# Recognition of a bacterial tetratricopeptide repeat protein by a minibinder

A tyrosine marked the site on the target, a bacterial tetratricopeptide repeat protein, where it hydrogen-bonded to the backbone of a 94-residue helical binder. Structures and effects on binding were all computed, and none was measured.

Target: MSAVDGDNPVVRLCAEGMRAEAEGRPQDARALFLQAWELSRDDYEACIAAHYVARHQDSSRDALHWNQTAFDRARAVGDERVLGFQASLLLNLGKSHEDLGAFTEARALYERAFRALDAVPESPYRDIVQGGITRGLERVAIALADT

Starting binder: MSRKELRKLIRDNFIQFLFLGTVDDDSDNPATVLLQGLVAILESVAVELGVEDEDTKEIIRELIDELADAAASFDGDDSVADVFDIFEDIIDRL

Predicted structure:
């Protein structure tokens, strides 16, 4: 089983933040995600917290920093607990590079994200992640053709 | 498996699915996607873990049917917050 541990205090703060976000309270969500990051004690917890902190950044440079942190921490875990996360982490990292104009890097990351979909079960959610990756590859292809 | 263990397993899988589901801002109906994810979690629990208690299997089957009907009726008025409320109701019923 590769489920998260919902009794983990970092995971609970992230779940509370996701609920606040869904209820239209993004500043409360941001505060909860930052609390989760400050509480995190290992790479697994840090990966989860950084992923959600990245969602609430005003600058592309800060979003890249947190998305890179999330990806690096997931790699440090290096086991099946994070396999289902990799497509989303790579998609977000690719988008962060694209937002900064690093189109060659973004393309490579989107291509890796597409391959990482193999670890995501068939579902309507998987289709949405794949759509995001495909649209990102299309945008970057246009951007690279213009240069 | 105890009901407490079952509730924990369903919760843990739902949180993991939420982690996957937060990347893209413009799906046709993100509430429907999350609700379908919850259905998939319940189906996986029923099959993968070999729940042998027939009463618990019946509860899970009834929940799956109810959620599938809800997902089919969801529209632009339904929100992700509604899915969180449904999730908590499922946990209370188990």
């Amino acid at each position: 089983m590769s489920a998260v541990d919902g009794d983990n205090p970092v995971v609970r703060l992230c779940a509370e933040g996701m609920r606040a976000e869904a209820e239209g309270r993004p500043q409360d969500a941001r505060a909860l995600f930052l609390q989760a990051w400050e509480l995190s004690r290992d790479d697994y917890e840090a990966c989860i917290a950084a992923h959600y902190v990245a969602r609430h950044q005003d600058s592309s440079r800060d979003a890249l920093h947190w998305n890179q942190t999330a990806f690096d921490r997931a790699r440090a875990v290096g086991d099946e607990r994070v396999l289902g996360f990799q497509a989303s982490l790579l998609l977000n990292l690719g988008k962060s590079h694209e937002d900064l104009g690093a189109f060659t890097e973004a393309r490579a990351l989107y291509e890796r994200a597409f391959r990482a979909l193999d670890a995501v079960p068939e579902s309507p959610y998987r289709d949405i992640v794949q759509g995001g990756i495909t649209r990102g590859l299309e945008r970057v292809a246009i951007a690279l053709a213009d240069t | 498996m105890s009901r407490k263990e079952l509730r924990k397993l369903i919760r843990d899988n739902f949180i993991q699915f939420l982690f996957l589901g937060t990347v893209d801002d413009d799906s046709d109906n993100p509430a429907t996607v999350l609700l379908q994810g919850l259905v998939a979690i319940l189906e996986s629990v029923a099959v993968e873990l070999g729940v042998e208690d027939e009463d618990t299997k019946e509860i899970i089957r009834e929940l799956i049917d109810e959620l599938a009907d809800a997902a089919a009726s969801f529209d632009g008025d339904d929100s992700v917050a509604d899915v969180f409320d449904i999730f908590e109701d499922i946990i209370d019923r188990l």

The binder met the target mainly through helices 1 and 4. Each design was made from, and compared with, the best so far, called the baseline.

Design 1. A81E replaced an alanine in binder helix 4 that rested on target Ala22 and Glu23. What it did, in the prediction, was greatly reduce binding. No reliable complex emerged. A longer, acidic side chain probably crowded this close contact and repelled Glu23.

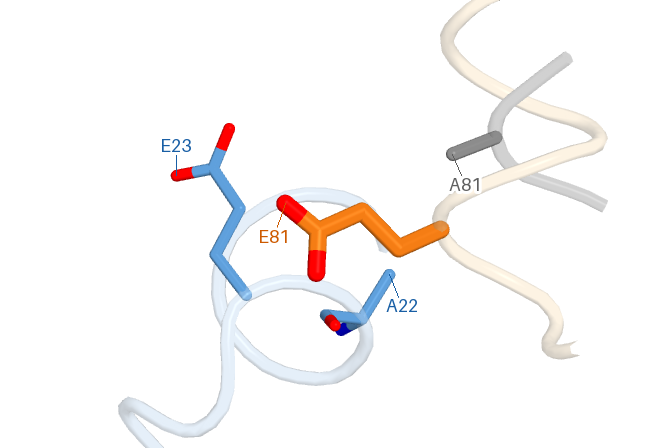
A81E beside target Ala22 and Glu23, with the old side chain gray, the new one orange and target residues blue. In every panel, a dashed line is a polar contact in that particular model; the text counts only contacts that most of the models share.

Design 2. K8T and N13R altered helix 1, where Lys8 formed salt bridges with target Asp5 and Asp7 and Asn13 had no regular partner. Given both mutations, the binder was expected to bind far worse. Its position became uncertain. Threonine could not keep the salt bridges, although the new arginine may also have contributed.

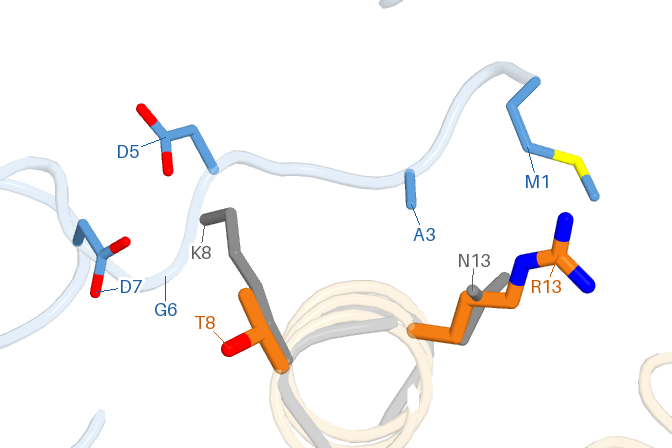
K8T and N13R laid onto the earlier pose, near target Asp5 and Asp7.

Design 3. E48A removed a glutamate that grazed target Met1, and F84W enlarged a ring lying against target Met18, Arg19 and Ala22. This binder was predicted to bind far less avidly than the baseline. It found no convincing placement. Tryptophan may have been too bulky, but its effect was not isolated.

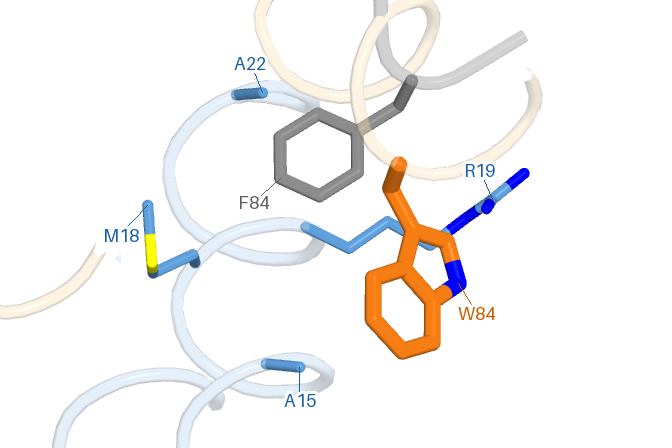
F84W near target Ala15, Met18, Arg19 and Ala22.

Design 4. F84V alone shortened the same side chain on target Met18, Arg19 and Ala22. It rendered the binder much less potent in the model, again without a dependable pose. Valine, though hydrophobic, probably could not span the surface that phenylalanine covered.

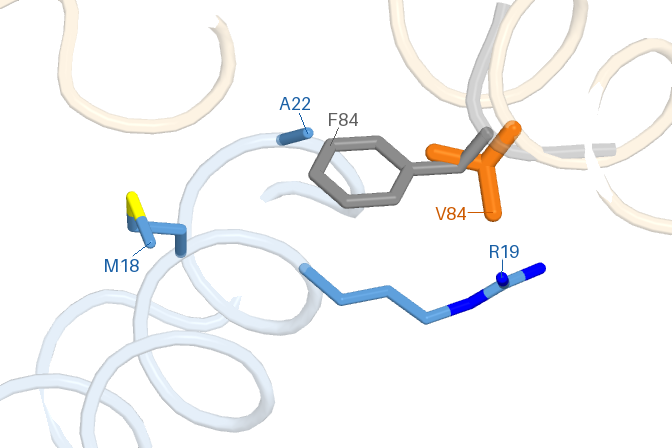
F84V laid onto the earlier pose, with target Met18, Arg19 and Ala22.

Design 5. I15Y replaced a helix 1 isoleucine that touched target Val4, Val11 and Ala15. Following the mutation, the modelled complex was more stable, and this became the baseline. Tyrosine kept those contacts and added target Gly6, which binder Arg11 also reached, despite nearing the like charge of target Arg12. The broad ring probably covered these small residues more fully.

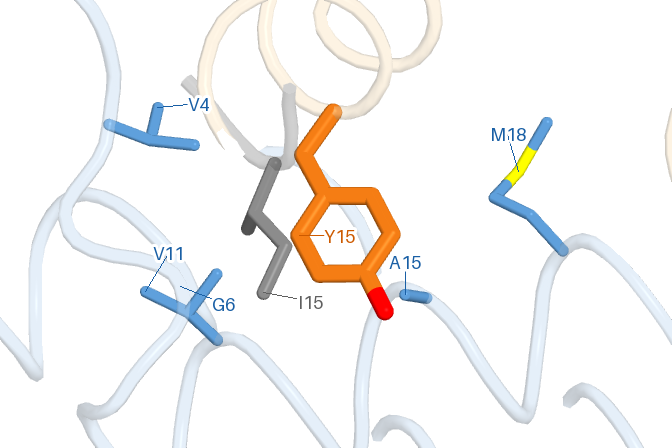
I15Y among target Val4, Gly6, Val11, Ala15 and Met18.

Design 6. F17L, V23A and D24E came together. Phe17 had lain on target Pro124, Tyr125 and Ile128, Val23 had touched target Leu91, and Asp24 had brushed target Arg135. The computed outcome was positive for binding, and all three were carried forward. Leu17 retained Pro124 and Tyr125, Ala23 met Ile128 and hydrogen-bonded through its backbone to Arg135, and Glu24 had no consistent partner. Binder Phe19 gained packing and a backbone hydrogen bond with target Ser88. Smaller side chains may have let this segment settle better, though no single mutation could be credited.

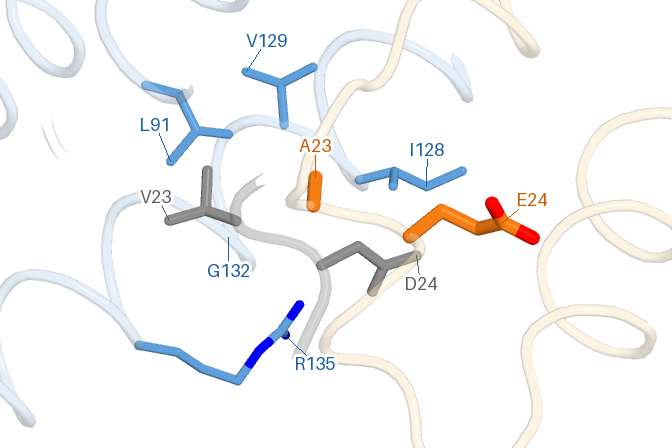
V23A and D24E near target Leu91, Ile128 and Arg135, with the old binder laid onto the new pose.

Design 7. Y15G removed the ring on target Gly6, Val11 and Ala15, A23E replaced the alanine at target Ile128 and Arg135, and D25E lengthened a loop residue without a partner. Their predicted effect was to reduce binding sharply. No trustworthy pose remained. Glycine probably sacrificed both packing and helix stability, while Glu23 may have put charge against a nonpolar surface.

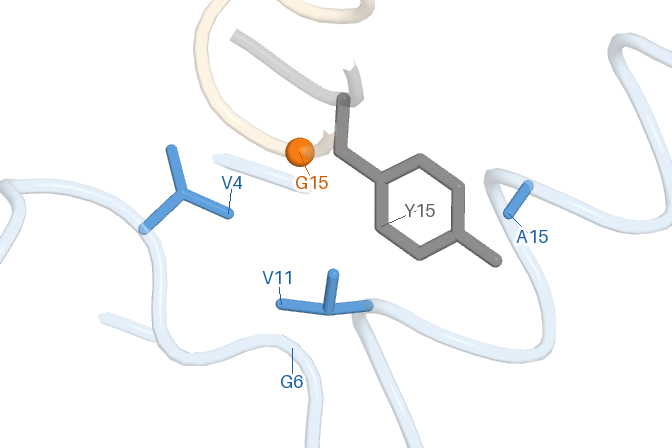
Y15G beside target Val4, Gly6, Val11 and Ala15.

Design 8. L17D, G37L and A81G changed a leucine on target Pro124 and Tyr125, a glycine just reaching Pro124, and an alanine on target Ala22. With these mutations, the binder was expected to bind much worse. Leu37 packed against Pro124, Tyr125 and Ile128, but Asp17 and Gly81 scarcely met the target, and binder Phe19 lost target Ser88. The new packing apparently could not offset these losses.

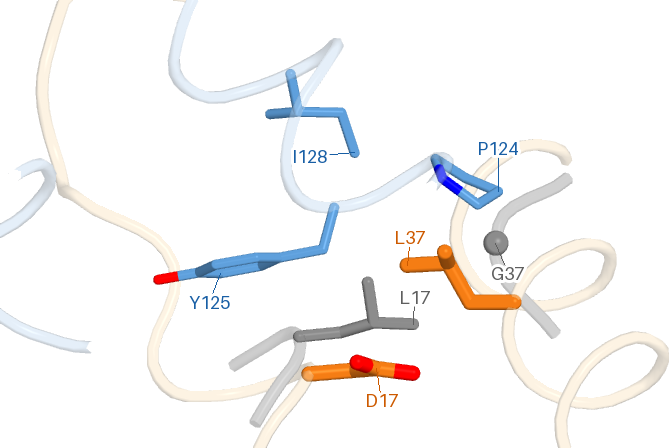
G37L and L17D near target Pro124, Tyr125 and Ile128.

Design 9. D26Y replaced a loop aspartate paired with target Arg139, and F84D replaced the ring on target Met18, Arg19 and Ala22. Predicted avidity fell far below the baseline's. The binder could not be placed with confidence. Losing either the salt bridge or the nonpolar cover could have been responsible.

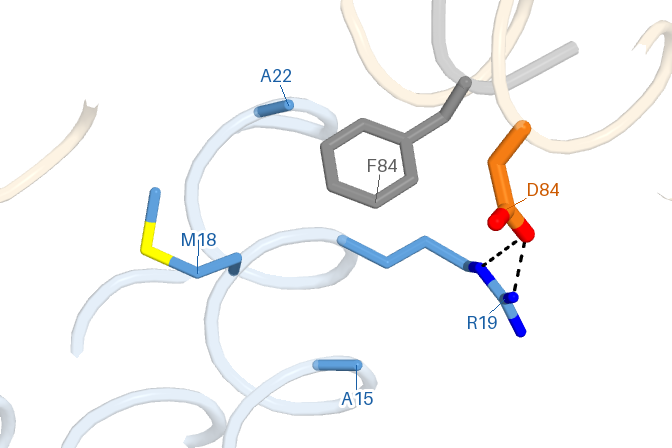
F84D with target Ala15, Met18, Arg19 and Ala22.

Design 10. E88D shortened a helix 4 glutamate that only skimmed target Arg19. It left the binder about as potent in the prediction and was not kept. Asp88 formed a salt bridge with Arg19 while binder Asp85 lost its own, so one acid seemingly substituted for the other.

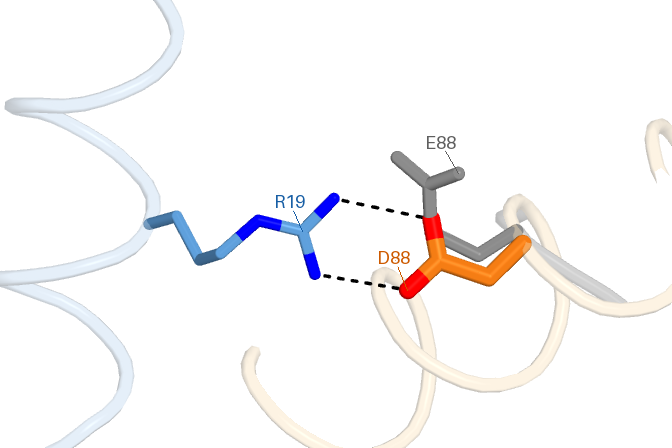
E88D beside target Arg19.

Design 11. L49T changed a loop residue with no lasting target contact. Afterwards the modelled complex was about equally stable, and the baseline stood. Threonine also stayed clear of the target, which probably explained the indifference.

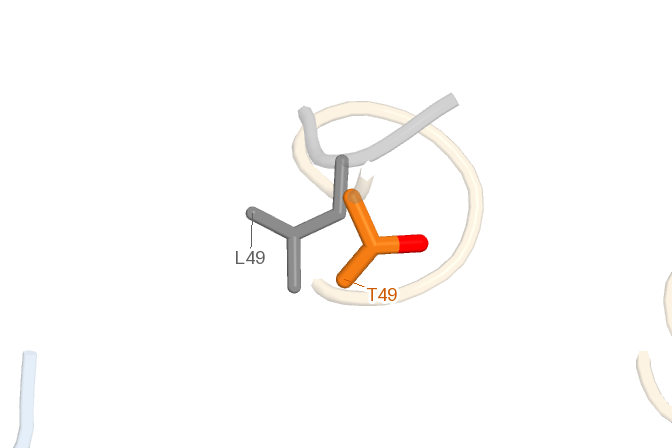
L49T, with no target residue close enough to be drawn.

Design 12. Y15H, L17A and F19V shrank three side chains of helix 1. Tyr15 had covered target Gly6, Val11 and Ala15, and Leu17 had touched target Pro124 and Tyr125. Phe19 had nestled among target Ile48, His51, Tyr52, Phe85, Ser88 and Leu89. The computed outcome was strongly negative for binding. His15 lost Ala15, Ala17 lost both partners, and Val19 packed only on Tyr52, although its backbone hydrogen-bonded to His51 and Tyr52. Such bonds apparently could not replace the combined loss of packing.

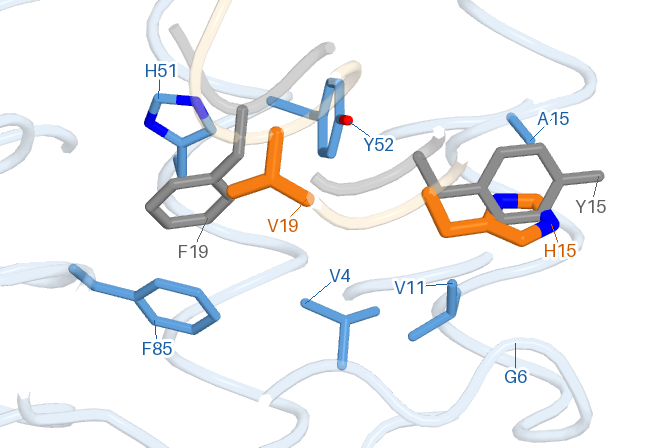
F19V and Y15H near target Val11, Ala15, His51, Tyr52 and Phe85.

Design 13. F84Q put an amide in place of the ring on target Met18, Arg19 and Ala22. What this did was cut predicted binding severely. Glutamine hydrogen-bonded to the backbone of target Ala15 and Arg19 but packed only on Arg19, and binder Ala81 lost target Ala22. As with valine, the patch seemed to need a broader nonpolar face.

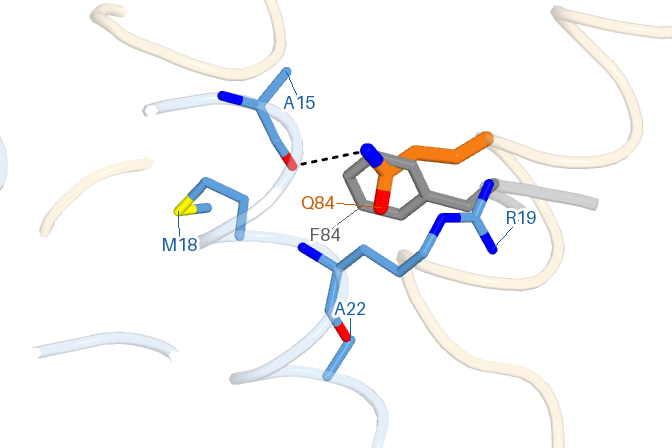
F84Q among target Ala15, Met18, Arg19 and Ala22.

Design 14. L6V trimmed a helix 1 residue that had no regular target partner. Given this mutation, the binder was expected to bind much as before, and it was not adopted. Valine likewise made no contact. A salt bridge between binder Arg11 and target Asp7 appeared, as in designs 10 and 11, with no evident benefit.

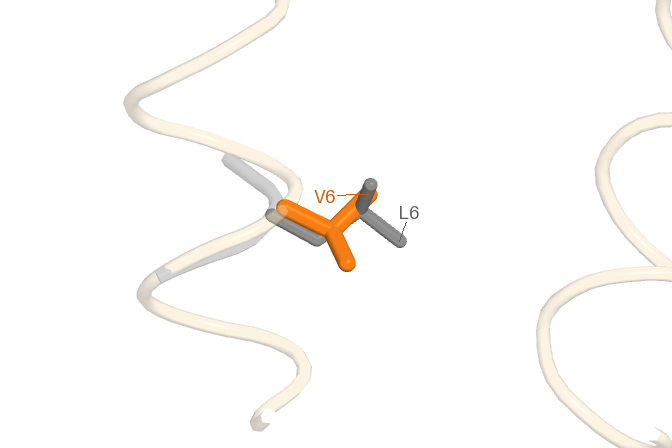
L6V, with no target residue near enough to be shown.

Design 15. L20G removed a side chain lying on target Tyr125 and Ile128. T22A replaced a threonine that touched target Lys95 and hydrogen-bonded through its backbone to target Asn92. This binder was predicted to bind more avidly and became the baseline. Gly20 lightly touched target Ser88, Tyr125, Ile128 and Val129, and binder Ala22 moved onto Ile128. Binder Leu18 and Phe19 lost some interactions with target Tyr52 and Ser88, so the contacts did not explain the gain. Glycine may have eased the turn out of helix 1.

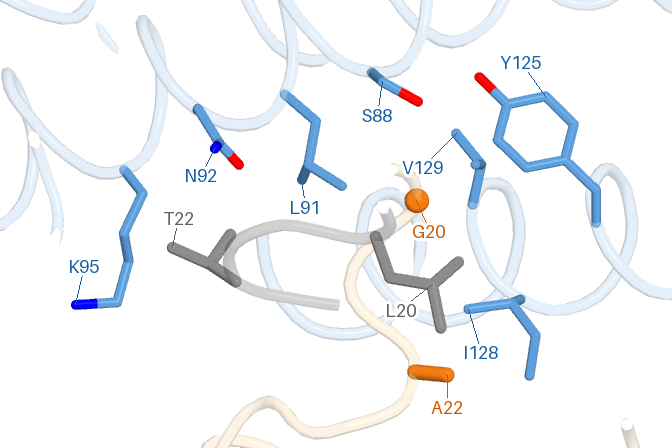
L20G and T22A near target Asn92, Lys95, Tyr125 and Ile128.

Design 16. L18Y, A22R and F84V changed a leucine grazing target Met18 and Tyr52, an alanine on target Ile128, and the ring on target Met18, Arg19 and Ala22. They rendered the modelled binder far less potent. Tyr18 packed on target Met18 and Arg55 and hydrogen-bonded to target Glu21, but Val84 kept only Ala22. Binder Arg22 approached the like charge of Arg55, which lost its salt bridge with binder Glu24. Repulsion may have contributed, though F84V alone had already been very damaging.

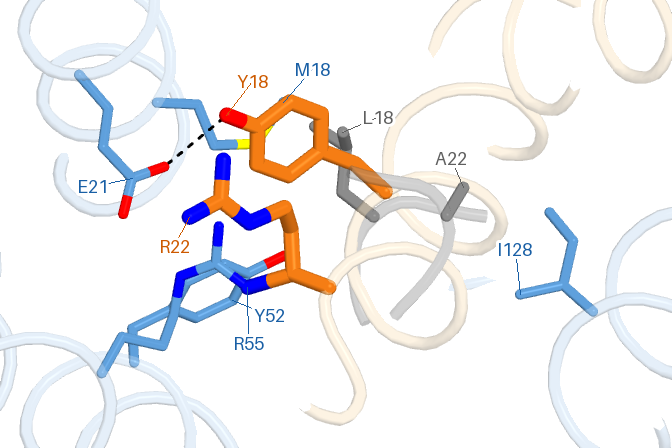
L18Y and A22R near target Met18, Glu21, Tyr52, Arg55 and Ile128.

Design 17. K4A and D28P altered residues without steady partners, and Q16L replaced a glutamine on target Val4 and Tyr125. Following these mutations, the predicted complex was about as stable, and the baseline was retained. Leu16 kept both contacts, Ala4 made none, and Pro28 brushed target Arg135. Binder Ala22 shifted from target Ile128 to Tyr52 and Arg55, while binder Glu24 lost its salt bridge. Gains and losses perhaps cancelled.

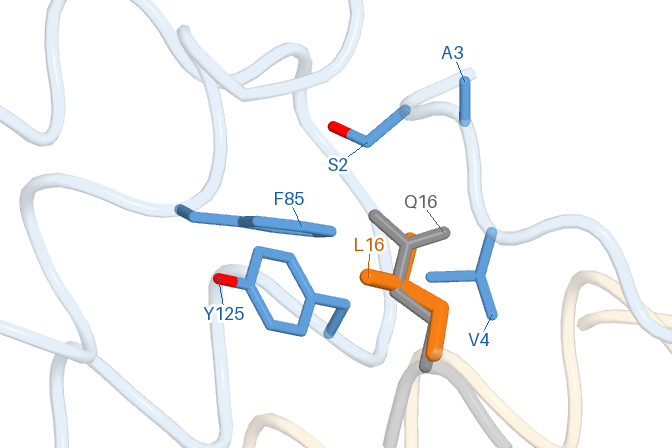
Q16L with target Val4, Phe85 and Tyr125.

Design 18. D12Q replaced an aspartate that packed on target Val4 and Asp5, despite the latter's like charge, and hydrogen-bonded to the target's Gly6 backbone. G20W enlarged the glycine that skimmed target Ser88, Tyr125, Ile128 and Val129. The computed outcome was heavily negative for binding. Gln12 touched only Gly6, and binder Lys8 lost its salt bridge with Asp5. Trp20 packed on Ile128, which binder Ala22 left. A looser hold on the target's N-terminal loop, crowding by tryptophan, or both may have been responsible.

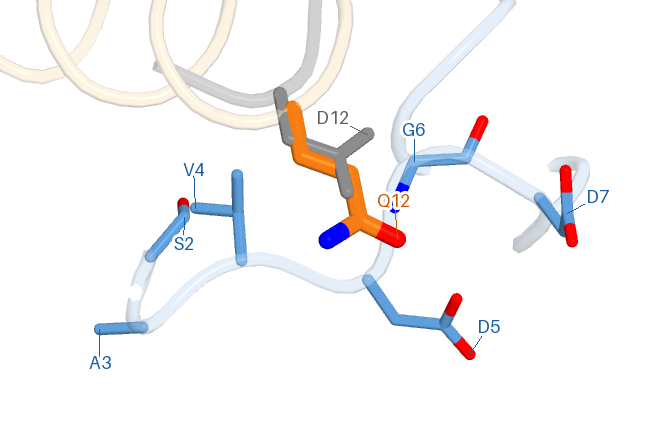
D12Q beside target Val4, Asp5, Gly6 and Asp7.

Design 15 was the best overall. It carried I15Y, F17L, L20G, T22A, V23A and D24E, and was predicted to bind far better than the starting binder, with a confidently modelled interface.

Final binder: MSRKELRKLIRDNFYQLLFGGAAEDDSDNPATVLLQGLVAILESVAVELGVEDEDTKEIIRELIDELADAAASFDGDDSVADVFDIFEDIIDRL

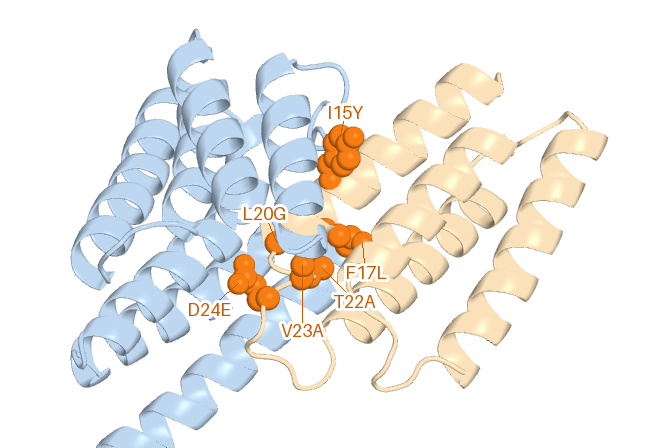
The final complex, with the target pale blue, the binder pale orange and side chains that differ from the start as orange spheres.

The predictions favored broad aromatic side chains at binder positions 84 and 15: phenylalanine on target Met18, Arg19 and Ala22, and tyrosine over target Gly6, Val11 and Ala15. Binder Phe19 in the pocket by target His51 and Phe85, and Leu17 on target Pro124 and Tyr125, also appeared important, although they were varied only in combinations. Small residues suited binder positions 20, 22, 23 and 81. Around this core, the favored design paired binder Lys8 with target Asp5 and Asp7, Glu24 with target Arg55, Asp26 with target Arg135 and Arg139, and Asp85 with target Arg19, while binder Asp12 held the target's N-terminal loop. The predictions argued most clearly against an acid at position 81 and against trading Phe84 for a smaller or polar side chain, even one offering new hydrogen bonds.